Scientist: The target is a TlpA family protein disulfide reductase from a Rikenellaceae bacterium, possibly just one domain of it.

Target sequence: MKHRLIHMLVCTLTAMSLAGCIESQDPTYEQTTRVHVGDLAPAFVVETLDDQTISLDDLRGRVVLLTFFSSACPDCHAQFEHIKSRITAFDSSKFRFLPIARNEKRATVEQFRLENGYTFDMGFDPEGEIYALYATRYVPRNYLIDSDGRAISISAEPTPAQLDALLSTITEITK

Starting minibinder: QLEEMRRAATAPPSILARLSPSSRPMFERQWRNIQLRKMRRKARRTGGRGGVTLAQVEQLAQEMEQQ

Predicted structure:
């Protein structure tokens, strides 16, 4: 009886604290993705810094790493720094890296690429319309899309070990 | 000239045919907006000489918004 009363009192105080925390806490990465493993990746067309117009549908036959980022995002910068030398080494007939800056104009994304010395092409999504097909919140987000256009791996803010595992997966499926 | 611009700003039928019907309107808008941005940059860079003027691009943009 006393232990149950104490547990009920603690649960009540904890419930009040949790209710406050729940109301103030940010949604999880899983709650904010619109695309899940097994889904056909939503179609879009994007303009890039290298003056390409790329339809995702036209990339069928290649594995695509679709990465949403922002130029002001430290975690995005850290991800690019980790992958930059390896991501450019894949066979372009079998693989496409497609980073897309959400809610940023061409000039901002151009400056970001120049300042960091990146050599890969980048898309820009100035109204966030492409990003909104995939997620509601947070960058960086990675969608690994197979040659049939289906999402096969999804991550947000991956650790260096998770990035290495992603690169290994790309190696295995592009052999 | 204006007809060539309209053709370039129209999403390719071969791509549209591979998309679900629900995806087509957004894809068409994305394609059009990309091509209009490219045409605006060219018009500004050339001052309208030797081709596409900014007034022509804005006329096309207005016409295509009604679609």
């Amino acid at each position: 009886m006393k232990h149950r009363l104490i547990h009920m009192l603690v649960c009540t105080l904890t419930a009040m604290s949790l209710a406050g925390c729940i109301e103030s806490q940010d949604p999880t990465y899983e709650q904010t993705t619109r695309v899940h493993v097994g889904d056909l990746a939503p179609a879009f067309v994007v303009e890039t810094l290298d003056d390409q117009t790329i339809s995702l549908d036209d990339l069928r036959g290649r594995v695509v790493l679709l990465t949403f980022f922002s130029s002001a995002c430290p975690d995005c910068h850290a991800q690019f720094e980790h992958i930059k030398s390896r991501i450019t080494a894949f066979d372009s007939s079998k693989f496409r890296f497609l980073p897309i800056a959400r809610n940023e104009k061409r000039a901002t994304v151009e400056q970001f690429r120049l300042e960091n010395g990146y050599t890969f092409d980048m898309g820009f999504d100035p109204e966030g319309e492409i990003y909104a097909l995939y997620a509601t919140r947070y960058v960086p987000r990675n969608y690994l899309i197979d040659s049939d256009g289906r999402a096969i791996s999804i991550s947000a803010e991956p650790t260096p070990a998770q990035l290495d595992a992603l690169l290994s997966t790309i190696t295995e499926i592009t052999k | 000239q204006l007809e060539e611009m309209r053709r370039a700003a129209t999403a390719p039928p071969s791509i549209l045919a591979r998309l679900s019907p629900s995806s087509r309107p957004m894809f068409e808008r994305q394609w059009r907006n990309i091509q209009l941005r490219k045409m605006r940059r060219k018009a500004r860079r050339t001052g309208g000489r030797g081709g596409v003027t900014l007034a022509q691009v804005e006329q096309l943009a207005q016409e295509m918004e009604q679609q």

What is the site like?

Colleague: The target presents a hydrophobic stretch, F44, V45 and V46, with acidic residues around it: E47, D57, D58, E127 and E129. The binder meets it mainly with its third helix. Every structure and binding effect we discuss is computed, not measured.

Scientist: What does the first round's edit, M26S in the binder's third helix, do?

Colleague: The modelled interface improves, so M26S enters the baseline. Methionine lay against the target's E129 and L133, while serine only grazes L133. Elsewhere, binder R37 gains a salt bridge to target E127, and binder R18 stops resting against D57. A smaller side chain may let the helix settle differently.

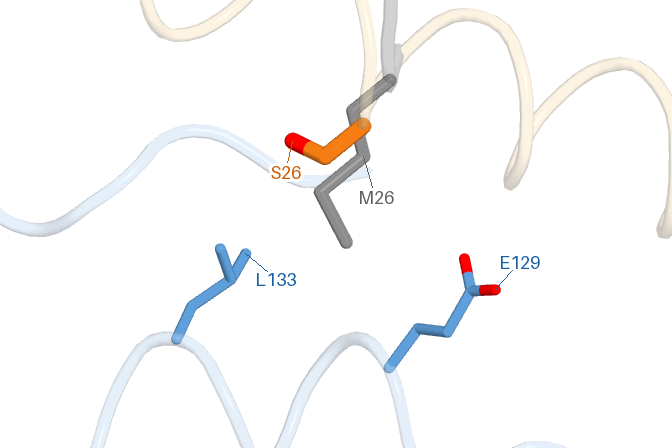
M26S is shown near target E129 and L133, with the old side chain gray, the new one orange and target residues blue. The close-ups each come from a single predicted structure, whose polar contacts are dashed; the discussion ignores those that don't recur across predictions.

Scientist: And Q30A with N33Y, in the same helix?

Colleague: The modelled interaction gets much weaker, with no reliable placement for the binder. Q30 sat against target F44 and I130 and hydrogen-bonded to the backbone of V45, which alanine's side chain cannot do. N33 only brushed target E127 and E129, where tyrosine might crowd. Neither edit can be blamed alone.

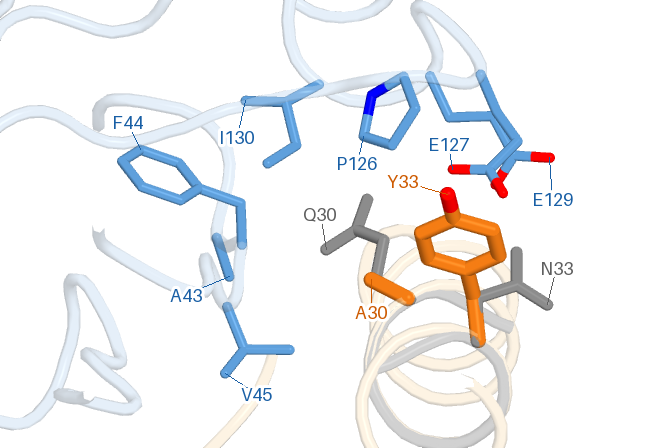
Q30A and N33Y are laid onto the earlier pose beside target F44, V45, E127, E129 and I130.

Scientist: What about R37Q, a turn further along?

Colleague: The modelled interface deteriorates sharply, and the binder's position becomes uncertain. R37 formed salt bridges with target E47 and E127 and leaned on P126. Glutamine is shorter and neutral, so it probably cannot hold those carboxylates together.

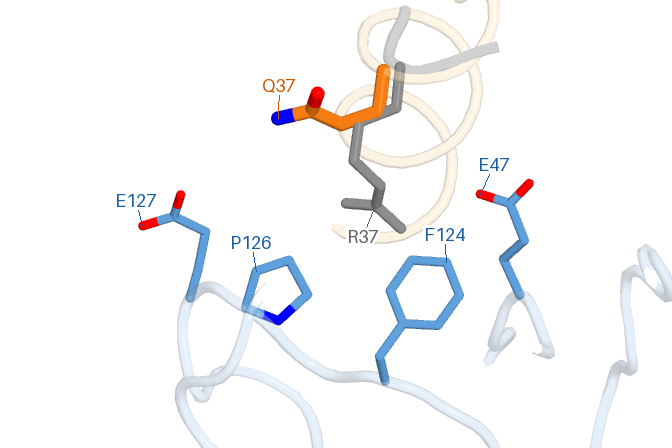
R37Q appears with target E47, F124, P126 and E127.

Scientist: How does R18L fare in the second helix?

Colleague: It makes the modelled interaction far weaker. Arginine paired with target D57 and D58, whereas leucine finds no lasting contact. A hydrophobic side chain seems poorly suited to this acidic patch.

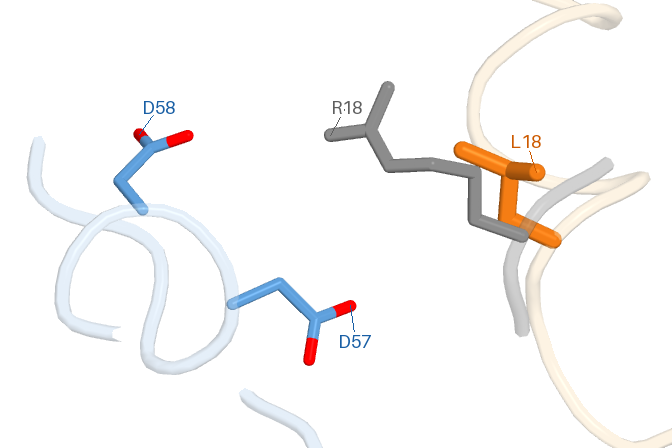
R18L is drawn with target D57 and D58.

Scientist: Back in the third helix, what follows from F27A?

Colleague: A large deterioration of the modelled interface, leaving no dependable pose. The ring covered target F44, V45 and S55. Alanine's methyl group presumably leaves much of that surface bare.

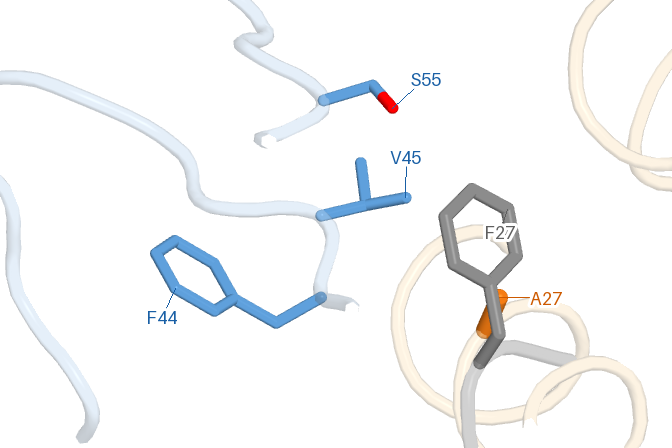
F27A is shown against target F44, V45 and S55.

Scientist: Suppose we combine P13E in the second helix with S20P in a loop.

Colleague: The modelled interaction gets stronger, and both edits join the baseline. Neither position touches the target consistently, before or after, so contacts don't explain it. Removing a helical proline or stiffening the loop might favor the bound shape, but their contributions can't be separated.

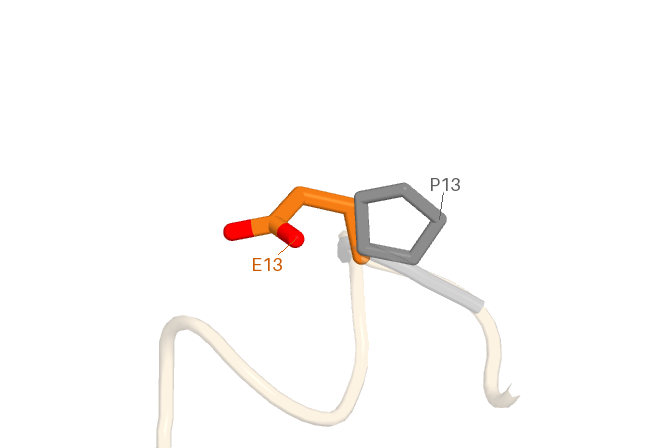
P13E is shown with no target residue close enough to draw.

Scientist: What happens with R29E and K38L, both in the third helix?

Colleague: The modelled interface deteriorates severely, and no trustworthy pose emerges. R29 had a salt bridge to target E129, which glutamate would likely repel. K38 lay along target E47 and hydrogen-bonded to T53, a bond leucine's side chain cannot make. Either loss, or both, could be responsible.

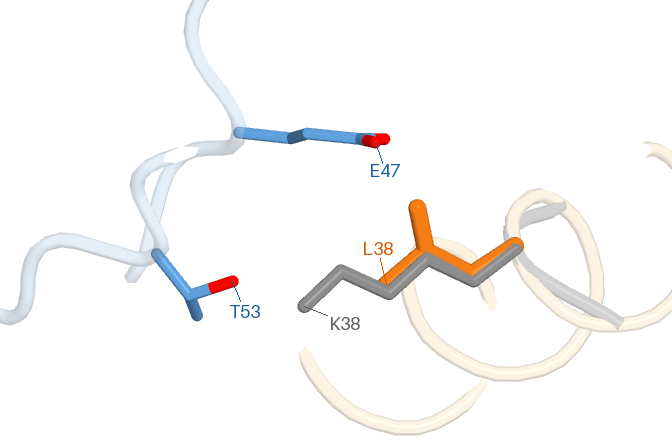
K38L is laid onto the earlier pose near target E47 and T53.

Scientist: And Q59R in the fourth helix?

Colleague: The modelled interface is essentially unchanged, so the baseline keeps glutamine. Neither side chain engages the target steadily, and the added charge apparently has no partner there.

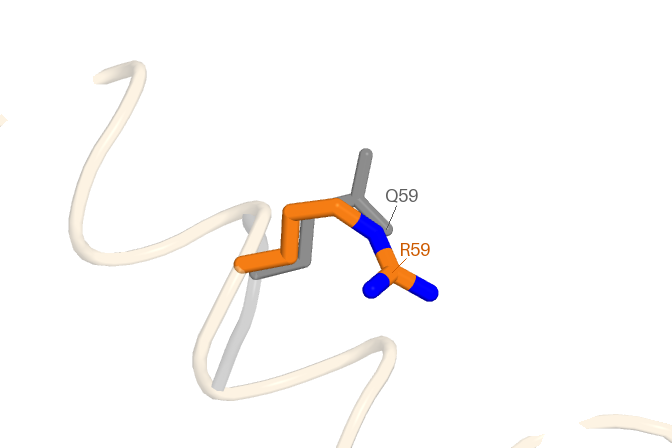
Q59R is shown without any target residue in drawing range.

Scientist: What does I15K do in the second helix?

Colleague: It improves the modelled interface and is carried forward. Isoleucine hardly reached target S55, while lysine forms a salt bridge with D58. Its long, positively charged side chain seems a better match for that acidic edge.

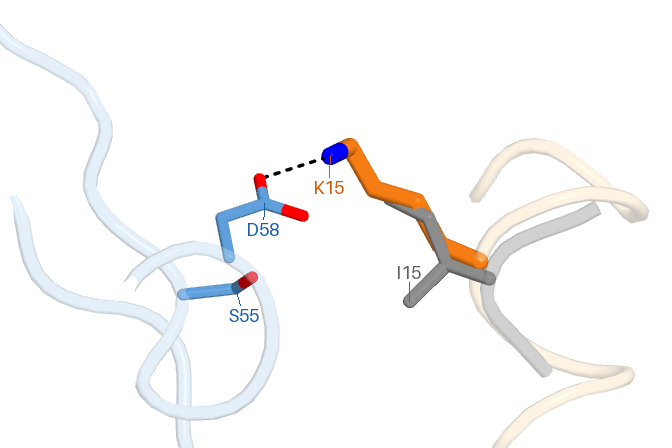
I15K appears beside target S55 and D58.

Scientist: How about T10R, in a loop, together with K15I?

Colleague: The modelled interaction gets weaker, so the baseline stands. The salt bridge to target D58 disappears, and the restored isoleucine makes no stable contact. Position 10 has none with either side chain. Losing lysine is the likely cause, given the previous round, though T10R may contribute.

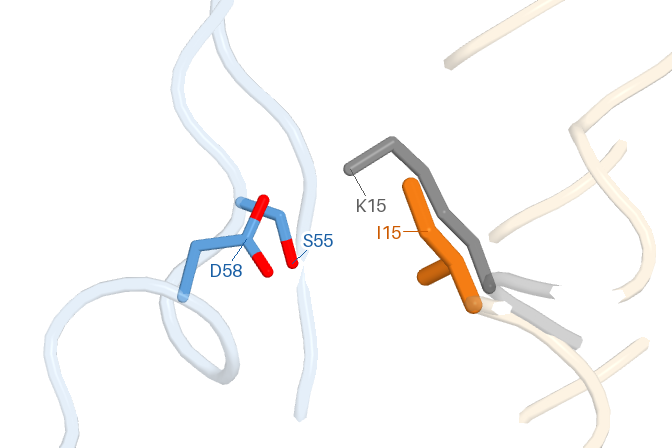
K15I is drawn with target S55 and D58.

Scientist: What comes of S23L in the third helix?

Colleague: A much weaker modelled interaction. Serine just skimmed target A43. Leucine settles against target P42, but binder K38 no longer rests on E47. The extra bulk may shift the helix, so that a new contact here costs the fit further along.

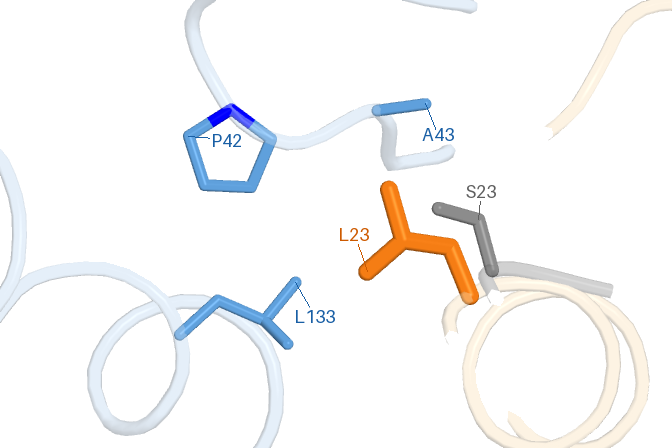
S23L is shown near target P42, A43 and L133.

Scientist: And position 37 again, with R37V?

Colleague: The modelled interface deteriorates greatly, and the binder has no clear placement. In this baseline, arginine bridges target E47 and E127 while lying on F124 and P126. Valine is hydrophobic but short and uncharged. Taken with glutamine, that suggests the position needs reach and positive charge.

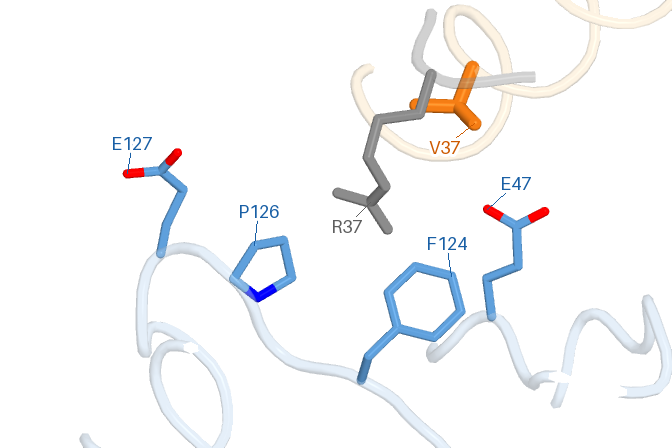
R37V appears among target E47, F124, P126 and E127.

Scientist: What about R41Y, further down that helix?

Colleague: The modelled interaction gets far weaker. R41 formed a salt bridge with target E47 and pressed against target R106, despite their like charges. Tyrosine removes that repulsion but keeps no steady contact, so the bridge appears to outweigh the awkward neighbor.

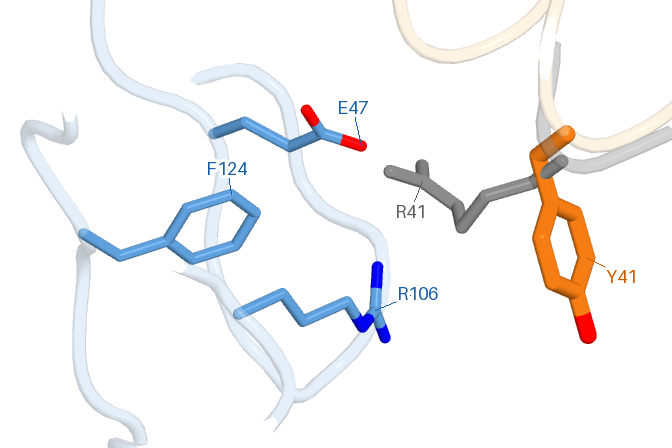
R41Y is drawn with target E47, R106 and F124.

Scientist: How does V52I, in a loop, turn out?

Colleague: The modelled interface stays about the same, and valine remains. This is a conservative swap, and neither residue holds a contact with the target.

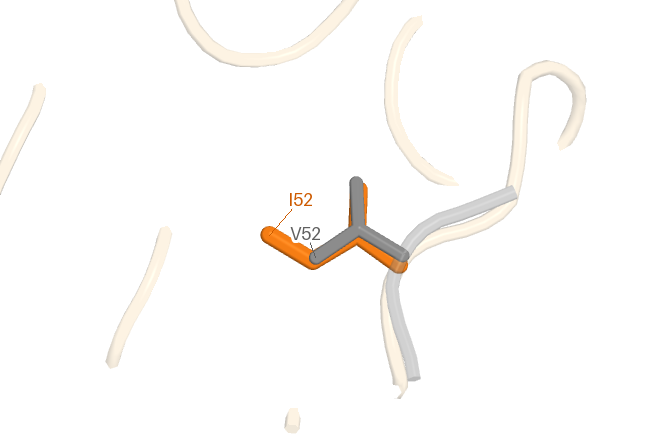
V52I is shown with no target residue near enough to include.

Scientist: And F27S with R37N?

Colleague: Together they make the modelled interaction much weaker, with no credible pose. Serine lacks the ring that covered target F44, V45 and S55, and asparagine lacks the charge that paired with E47 and E127. Single edits at each position were already very costly, so both plausibly contribute.

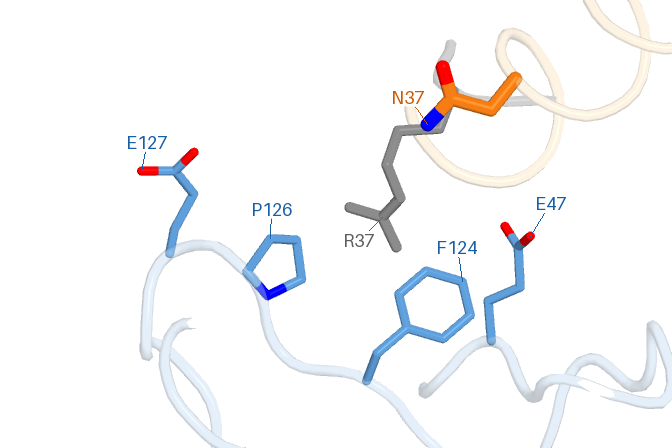
R37N is shown with target E47, F124, P126 and E127.

Scientist: Which design comes out best overall?

Colleague: The baseline carrying P13E, I15K, S20P and M26S. Its modelled interface is greatly improved over the start and is predicted with confidence.

Final sequence: QLEEMRRAATAPESKLARLPPSSRPSFERQWRNIQLRKMRRKARRTGGRGGVTLAQVEQLAQEMEQQ

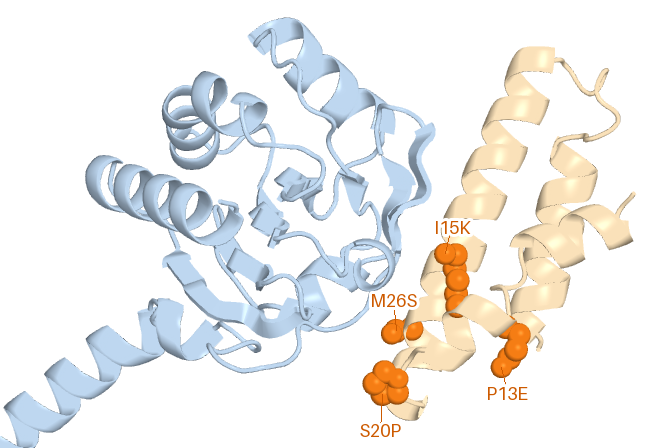
The final complex shows the target in pale blue, the binder in pale orange and the side chains changed from the start as orange spheres.

Scientist: So what does this target want from a binder?

Colleague: The predictions favor a helix that covers the hydrophobic stretch, flanked by positive charges. Binder F27 supplies a large ring over target F44 and V45. Binder W31 and I34 also lie on V45, though neither was varied. R37 needs to reach target E47 and E127, R41 pairs with E47, and K15 adds a bridge to D58. R18 is favored over leucine, although its bridges are not among the final design's main contacts.

Binder Q30's hydrogen bond to the V45 backbone, R29's bridge to E129 and K38's bond to T53 also look worth keeping, with the caveat that each was changed only alongside another edit. Serine is preferred to methionine at binder position 26 and to leucine at 23, and E13 with P20 is favored as a pair. Avoid shrinking F27, adding bulk at 23 or neutralizing the basic residues that face the target's carboxylates.